# Shaping an antibody around an acyl carrier protein loop

The surface this antibody Fv covers is a short loop bearing an arginine, together with neighbouring helices that offer acidic side chains and a phenylalanine. It belongs to an acyl carrier protein from Acidobacteriota.

Target sequence: METCVADDLTQDVIAVIAREQRLPADSISPDATFEELKIDSLDGVNIVFALEEKYNLTIPDEVAREMKSVRQVVDALRKQLSTPSPSPSPASA

Starting antibody: VH: EVKLLESGGGLVQPGGSLKLSCAASGFTIRKNFMNWVRQAPGKGLEWIGEIRANPGTTNYTPSLKDKFIISRDNAKNTLYLQMIKVRSEDTALYYCVRENIELQSLDSWGQGTLVTVSA VL: QAVVTQESALTTSPGETVTLTCRSSTGEDLSLIVVNWVQEKPDHLFTGLIGGTTNRIPGVPARFSGSLIGDKAALTITGAQTEDEAIYFCALFLPKSIVFGGGTKLTVL

Predicted structure:
Amino acid sequence: METCVADDLTQDVIAVIAREQRLPADSISPDATFEELKIDSLDGVNIVFALEEKYNLTIPDEVAREMKSVRQVVDALRKQLSTPSPSPSPASA
Amino acid sequence: EVKLLESGGGLVQPGGSLKLSCAASGFTIRKNFMNWVRQAPGKGLEWIGEIRANPGTTNYTPSLKDKFIISRDNAKNTLYLQMIKVRSEDTALYYCVRENIELQSLDSWGQGTLVTVSA
Amino acid sequence: QAVVTQESALTTSPGETVTLTCRSSTGEDLSLIVVNWVQEKPDHLFTGLIGGTTNRIPGVPARFSGSLIGDKAALTITGAQTEDEAIYFCALFLPKSIVFGGGTKLTVL
């Protein structure tokens, strides 16, 4: 592998959270919980909205409600981005 | 060129209300966090509150909650501060401040508008 | 809530290096907090200097730099100039608020 691109999604998620929450990006652990970062439910909705815009996808509400950590956000996004057939395509935008 | 111009200050009696405006140009206020900050005579800076970029959530210094309402008109690119039941200690210069989200910086300040609360 | 402490006054001379400091006296860890530095010149002229704790805001002279030193945020002016005589405020970005320090008056003689 010419360059290590492991955790690119994790780094992108961290950057979105840092900008929305006024945090230094390097202070956010990939395993940090929203509670540790003092992210409440409204903040969580705003973070989800920013991620949906960045990746041009829709995150189901039940998936979004389970997102309580950086890791859980990354895992959920990885699944959404790995779904080859359905609707994330830009054709409906 | 980024510019912030506050207006609407003036003399107001205790218990009165006043609405301050901040006309912004050179950038889009909806894409930034916008802040109100004040400086009483001979004092330091006090953060009043903010309105965030999307969806426009507001937050305030806890002791100032219920005294101020921050709002904006994105079509006019204008930020507002509604002052409620003012007291003499609300006499200050009031500043509109842009917070650049990507740079995490208070990078643009207005000139301030003076509010004087006098019996 | 959070209390931010700065030197009340410092004096330097043209060409000297001076460091202003900013700390949380209520114990907030500044490695987990974004810090800003803002300059107030006479007639209430405010200019942002440093954002993101270490990043010079575009247009700010290169002699200004931001850093963390121990438990403090620091604004360093390398080669102070007479026009740097001003009041300098730090600001701590908390999740849903911003807290300013009391300001440091810098005199350049």
């Amino acid at each position: 592998m010419e360059t290590c691109v492991a955790d690119d999604l994790t780094q992108d998620v961290i950057a979105v959270i840092a900008r929305e929450q006024r945090l230094p990006a390097d202070s956010i652990s990939p395993d940090a919980t929203f509670e540790e970062l003092k992210i409440d439910s409204l903040d969580g909705v705003n973070i989800v909205f920013a991620l949906e815009e960045k990746y041009n996808l829709t995150i189901p509400d039940e998936v979004a409600r389970e997102m309580k950590s950086v890791r859980q956000v990354v895992d959920a996004l990885r699944k959404q981005l790995s779904t080859p057939s359905p609707s994330p395509s830009p054709a409906s935008a | 060129e980024v510019k912030l111009l506050e207006s609407g200050g003036g003399l107001v009696q205790p218990g009165g209300s006043l609405k301050l405006s901040c006309a912004a140009s050179g950038f889009t206020i909806r894409k930034n966090f916008m802040n109100w900050v004040r400086q009483a005579p001979g004092k330091g800076l006090e953060w009043i509150g903010e309105i965030r970029a999307n969806p426009g959530t507001t937050n305030y210094t806890p002791s100032l909650k219920d005294k101020f309402i921050i709002s904006r008109d994105n079509a006019k690119n204008t930020l507002y501060l509604q002052m409620i039941k003012v007291r003499s200690e609300d006499t200050a210069l009031y500043y509109c401040v842009r917070e650049n989200i990507e740079l995490q910086s208070l990078d643009s300040w207005g000139q301030g508008t003076l509010v004087t609360v006098s019996a | 809530q959070a209390v931010v402490t700065q030197e009340s006054a410092l004096t330097t001379s043209p060409g000297e290096t001076v460091t202003l400091t900013c700390r949380s006296s209520t114990g907030e860890d500044l490695s987990l907090i974004v810090v800003n530095w803002v300059q107030e010149k006479p007639d209430h002229l405010f200019t942002g200097l440093i954002g993101g704790t270490t990043n010079r805001i575009p247009g700010v002279p290169a002699r200004f730099s931001g850093s963390l030193i121990g438990d403090k945020a620091a604004l360093t002016i390398t080669g102070a100039q007479t026009e740097d005589e001003a009041i300098y405020f730090c600001a701590l970005f908390l999740p849903k608020s911003i807290v300013f320090g009391g300001g440091t008056k810098l005199t350049v003689l």

Antibody residues are marked VH or VL and numbered sequentially along each chain. At the start, target R22 forms salt bridges with VH E50 and VH E99, while VL F93 and VL I98 rest against it.

All structures and effects described here come from computation, not from experiment. Each design is built on and compared with the parent sequence, meaning the best so far, and its edits are carried forward only if it ranks better.

## The target loop and the charges around it

VH Q104, in CDR-H3, hydrogen-bonds to the backbone of target L23, and VL L32, in CDR-L1, grazes target L23, P24 and S27. What do VH Q104V and VL L32Y do together?

Result: The design ranks far worse. The valine rests against target R22, the tyrosine meets target S27, and VH F33 gains contact with target E20. Valine's side chain cannot hydrogen-bond, which may explain the loss, although the tyrosine could share the blame.

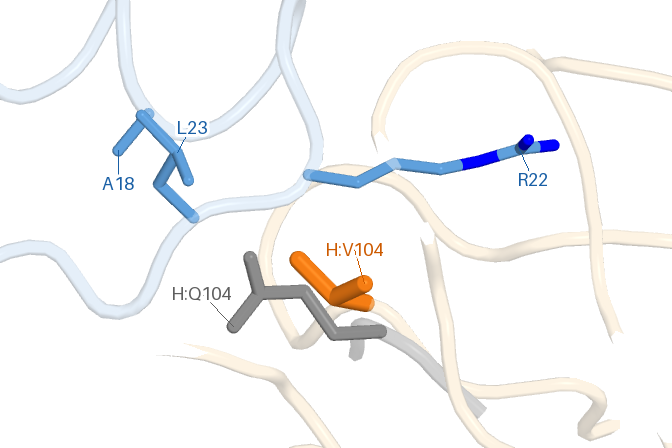
VH Q104V beside target A18, R22 and L23, with the old side chain gray, the new one orange and target residues blue. Dashes in these pictures mark polar contacts in a single prediction; only those that persist from model to model count as bonds in the text.

VH R52, in CDR-H2, hydrogen-bonds to the backbone of target E20 but lies near the like charge of target R22. VL K96, in CDR-L3, forms salt bridges with target D40 and D43. How does VH R52G with VL K96F fare?

Result: The predicted effect is strongly negative, and no reliable binding arrangement emerges. Neither new side chain can supply the old polar interactions, so either edit could be responsible.

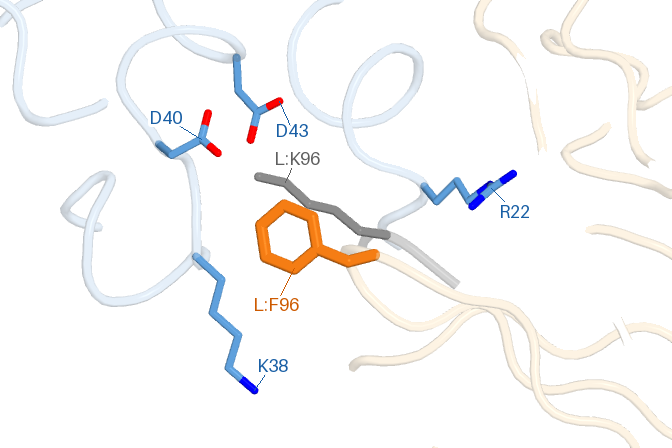
VL K96F laid onto the parent sequence's pose, near target R22, K38, D40 and D43.

VH E50 pairs its negative charge with target R22, close to where VH R52 holds the target E20 backbone. What follows from VH E50R and VH R52Q?

Result: The pair is predicted to impair binding severely. The glutamine hydrogen-bonds to target N46, and VH Q104 gains a bond to the target A18 backbone. The new arginine, however, lies against target R22, probably turning attraction into repulsion.

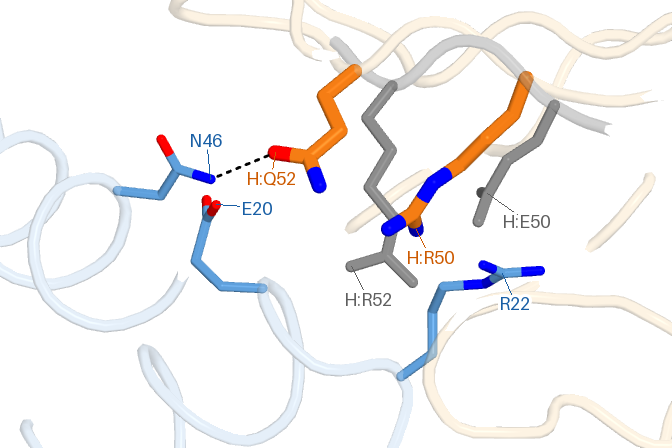
VH E50R and VH R52Q with target E20, R22 and N46.

VH P55 only brushes target N46, while VL V34 sits against target L23 and P24. What happens with the larger rings of VH P55H and VL V34Y?

Result: The ranking is about the same. The histidine hydrogen-bonds to target E20 and N46 and meets target F49, while the tyrosine rests on target P24. VH Q104 and the VL L94 backbone also engage target R22. Added contacts evidently need not produce a better design.

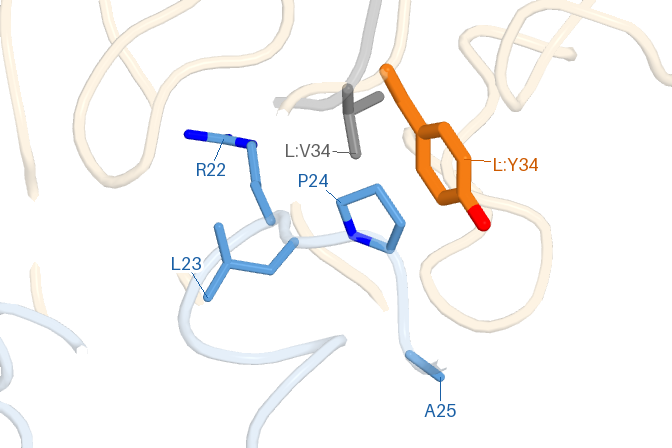
VL V34Y alongside target R22, L23, P24 and A25.

VH R52 makes its bond to the target E20 backbone at the price of placing a positive charge near target R22. How does the uncharged VH R52W compare, as a single edit?

Result: It ranks far worse, and the antibody cannot be placed on the target with confidence. The hydrogen bond may be worth more than the repulsion costs, or the bulky ring may not fit.

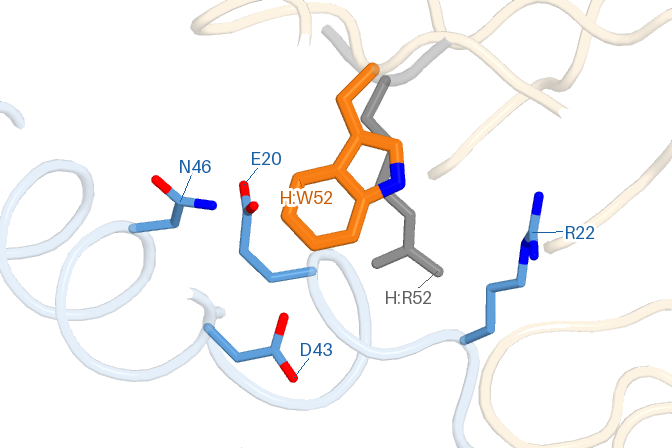
VH R52W overlaid on the parent sequence's pose, with target E20, R22, D43 and N46.

## CDR-L1 and target P24

VL I33 makes only glancing contact with target P24. What is the effect of an aromatic ring here, VL I33F?

Result: The edit is predicted to improve binding and joins the parent sequence. The ring still only grazes target P24, but hydrogen bonds appear from VH Q104 to the target A18 backbone and from the VL L94 backbone to target R22. The benefit may be indirect, through a shift in how the loops sit.

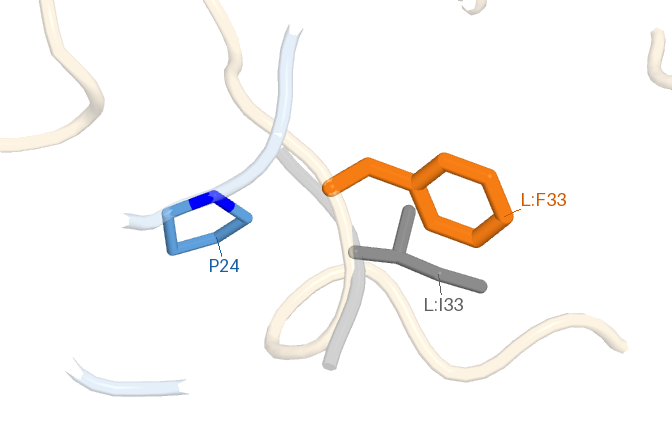
VL I33F next to target P24.

Its neighbour VL V34 lies against the nonpolar target residues L23 and P24. What does trimming it with VL V34A do?

Result: The predicted effect is large and negative. Alanine keeps no consistent contact with the target, plausibly because a lone methyl group leaves a gap where valine fills the space.

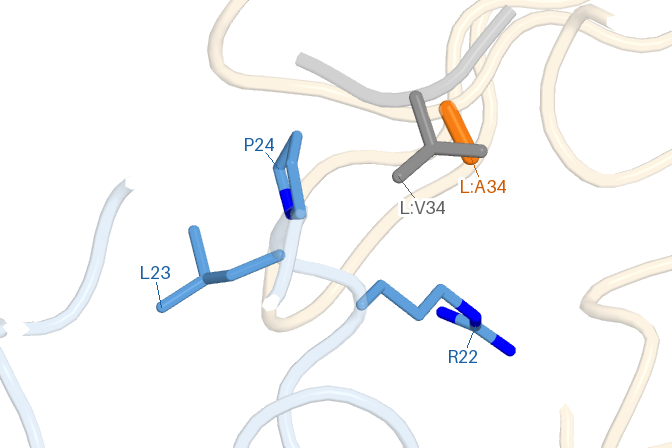
VL V34A facing target R22, L23 and P24.

## The pocket around target R22

VH E50 makes a salt bridge with target R22. What if VH E50Q keeps the shape but removes the charge?

Result: The design ranks worse. Glutamine still hydrogen-bonds to target R22, as now do VH N35 and the VL S97 backbone. VH E102 pairs with target R19, and VH R52 no longer crowds target R22. Since these changes fail to compensate, the negative charge itself appears to matter.

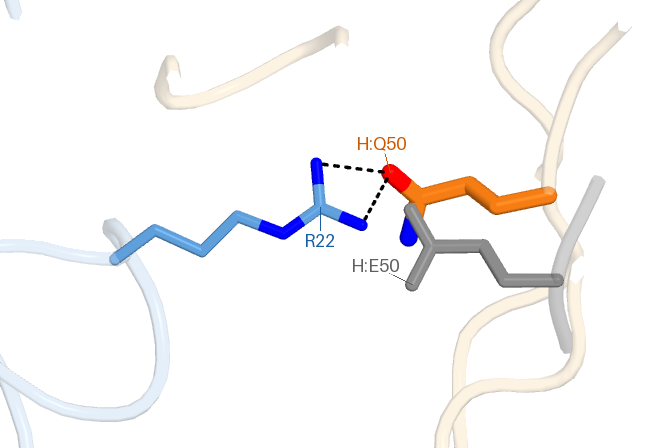
VH E50Q and target R22.

VL S97 lies at the fringe of target R22, hardly in contact. Does the longer side chain of VL S97M change anything?

Result: The predicted effect is neutral. Methionine remains just as peripheral, though the VL P95 backbone gains a hydrogen bond to target R22. This side chain seems to contribute little.

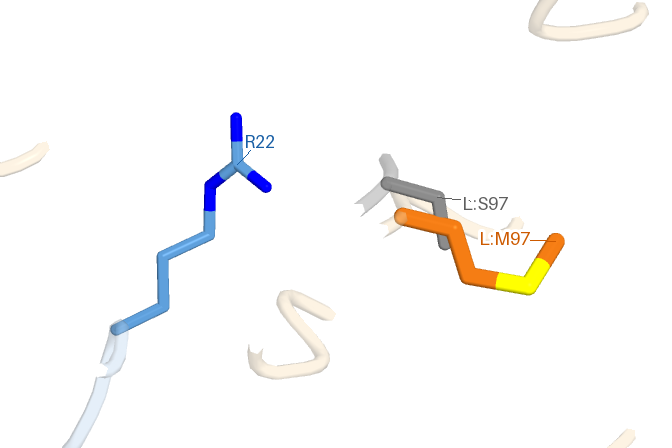
VL S97M in the vicinity of target R22.

In the parent sequence, VH P55 rests on target F49, VL F93 presses against target R22, and VL S97 skims that arginine. How do VH P55Q, VL F93E and VL S97Q fare together?

Result: The design ranks about level with the parent sequence. VL E93 keeps the packing and adds a salt bridge to target R22, VH Q55 contacts target N46 and F49, and VL Q97 stays marginal. VH I101 loses its contact with target R19. That loss, or the cost of burying another acid, may offset the new salt bridge.

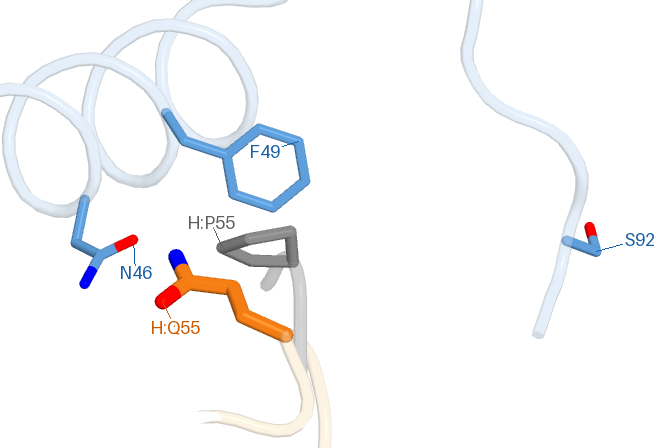
VH P55Q near target N46 and F49.

## The flanks of the interface

VH K31, in CDR-H1, has no lasting contact with the target, whereas VH N54 hydrogen-bonds to target E53. What comes of VH K31Y with VH N54G?

Result: Predicted binding is essentially unchanged. The tyrosine just reaches target E53, and the glycine brushes target F49. The lost hydrogen bond seems dispensable, perhaps because water readily replaces it at the edge.

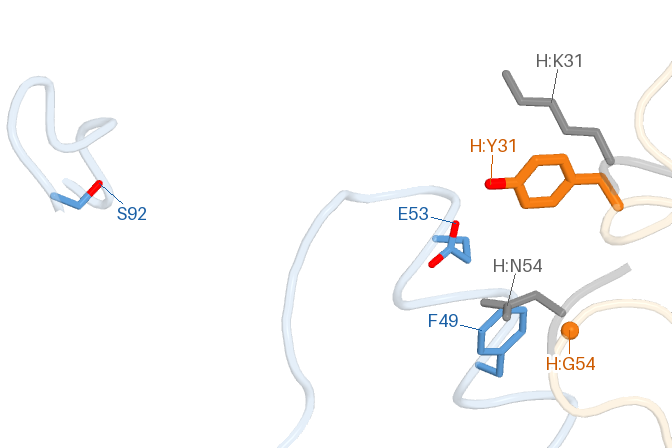
VH K31Y and VH N54G with target F49 and E53.

VL K96 bridges target D40 and D43, next to the lightly engaged VL S97. Where do VL K96M and VL S97A leave the design?

Result: They are predicted to impair binding. Methionine merely grazes target R22, D40 and D43, and alanine stays at the fringe of target R22. Because VL S97 tolerates other replacements, the missing positive charge is the likelier cause.

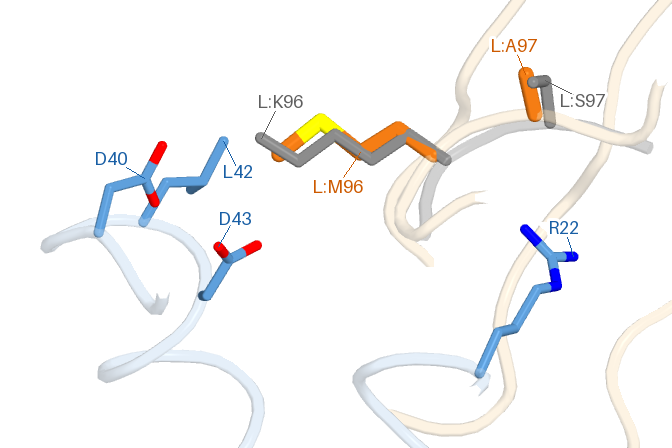
VL K96M and VL S97A among target R22, D40, L42 and D43.

VL V34 covers target L23 and P24, and VL S97 skirts target R22. What is the outcome of VL V34K with VL S97T?

Result: The ranking hardly moves. Lysine finds no stable target contact, threonine stays peripheral, and VH Q104 loses both backbone bonds. Elsewhere, VH K31 pairs with target E53 and VH P55 meets target V45 and N46. Those gains may compensate, but the contacts do not fully explain why this design fares so differently from VL V34A.

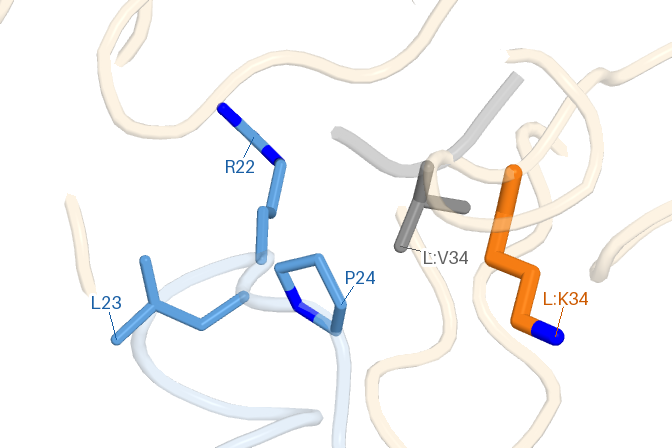
VL V34K opposite target R22, L23 and P24.

VL L32 lightly touches target L23 and P24, and VL F33 grazes target P24. What happens when both shrink, through VL L32V and VL F33V?

Result: The predicted effect is negative. VL V32 settles against target S27, while VL V33 remains in faint contact with target P24. The contacts offer no clear reason, though two adjacent beta-branched residues might alter the shape of CDR-L1.

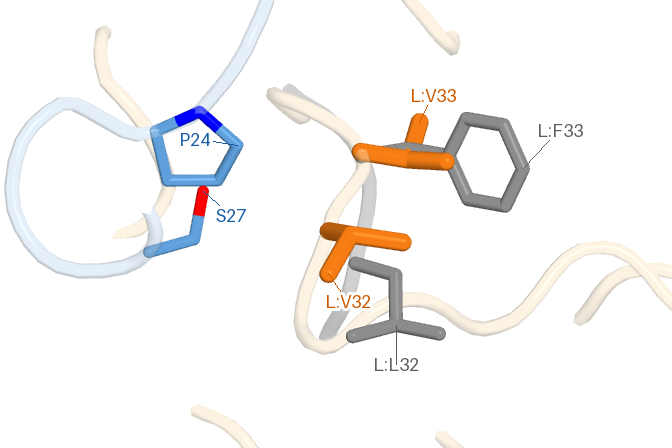
VL L32V and VL F33V by target P24 and S27.

## Packing against target R19, R22 and F49

VH I101 lies against target R19, and VL F93 against target R22. How does leucine at both sites, VH I101L and VL F93L, compare?

Result: The design ranks better and becomes the parent sequence. VL L93 keeps the packing on target R22, which gains a hydrogen bond to the VL S97 backbone, while VH L101 only brushes target R19. A smaller pocket wall may let target R22 settle more comfortably, but neither edit is tested alone.

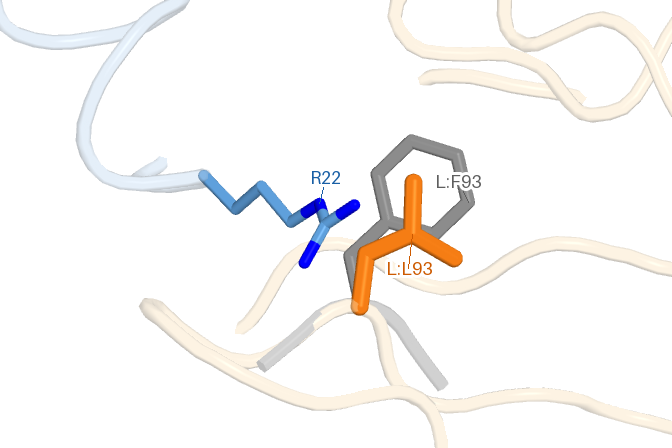
VL F93L beside target R22.

VH P55 rests on target F49, VL F33 skims target P24, and VL L94 hydrogen-bonds through its backbone to target R22. What do VH P55L, the reversion VL F33I and VL L94F do together?

Result: The predicted effect is positive, and all three edits enter the parent sequence. Each position keeps its kind of contact. VH N54 trades its bond to target E53 for packing against target F49, and the VL S97 backbone bond disappears. Better nonpolar cover of target F49 is one possible reason, though the credit cannot be divided.

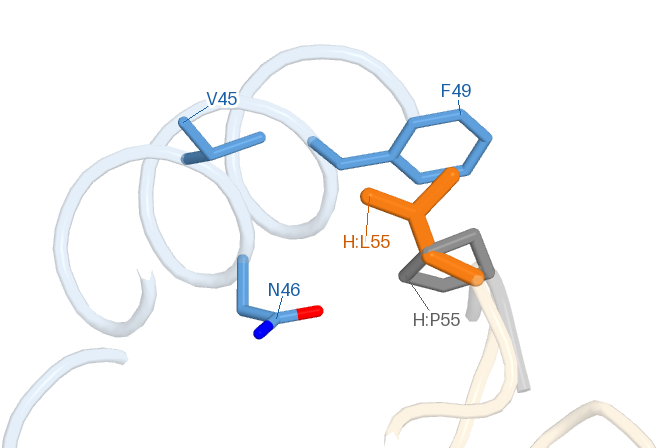
VH P55L with target V45, N46 and F49.

In this parent sequence, VH L55 sits against target F49 and VH L101 against target R19. What is the effect of a larger ring and an acid, VH L55W and VH L101E?

Result: The design ranks worse. Both new residues keep the same packing partners, and the glutamate forms no salt bridge with target R19. An unpaired charge or an oversized ring could account for the decline.

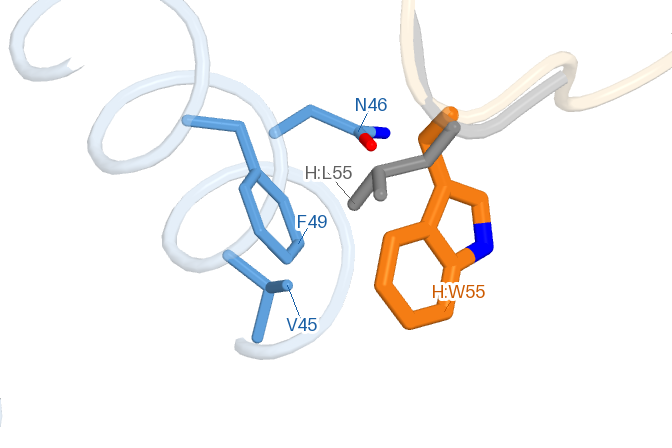
VH L55W near target V45, N46 and F49.

## What this surface wants from a binder

The best design carries VH P55L, VH I101L, VL F93L and VL L94F. It ranks far better than the start, and its interface is predicted with confidence.

Best design: VH: EVKLLESGGGLVQPGGSLKLSCAASGFTIRKNFMNWVRQAPGKGLEWIGEIRANLGTTNYTPSLKDKFIISRDNAKNTLYLQMIKVRSEDTALYYCVRENLELQSLDSWGQGTLVTVSA VL: QAVVTQESALTTSPGETVTLTCRSSTGEDLSLIVVNWVQEKPDHLFTGLIGGTTNRIPGVPARFSGSLIGDKAALTITGAQTEDEAIYFCALLFPKSIVFGGGTKLTVL

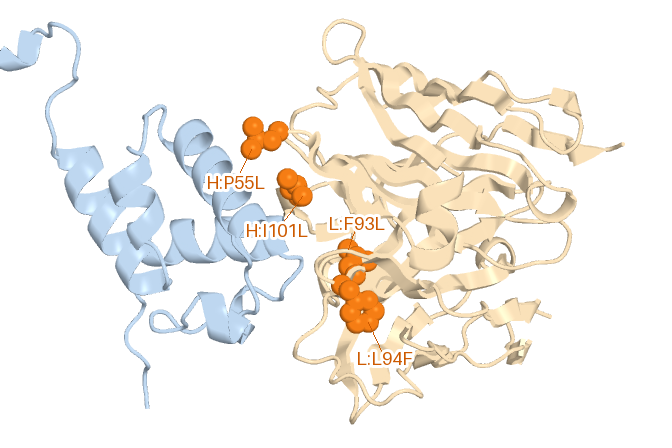
The whole final complex, with the target pale blue, the antibody pale orange and side chains that differ from the start as orange spheres.

The predictions favor a pocket that gives target R22 both opposite charge and nonpolar walls. VH E50 and VH E99 supply the acids, VL V34, L93 and I98 supply the walls, and the VL F94 backbone adds a hydrogen bond. The design with a further acid in this pocket gains nothing.

Around the pocket, they favor the positive VL K96 facing target D40 and D43, and the long polar side chains of VH R52 and VH Q104 reaching the target backbone. Leucine appears to suit VH position 55 against target F49 and VH position 101 against target R19. Salt bridges from VH R30 to target E53 and from VH E102 to target R19 complete the modelled rim, while VL position 97 accepts varied side chains.

The clearest edits to avoid, each predicted to impair binding on its own, are neutralizing VH E50, replacing VH R52 with tryptophan and cutting VL V34 down to alanine. Combined edits also argue, less directly, against nonpolar replacements for VL K96 or VH Q104.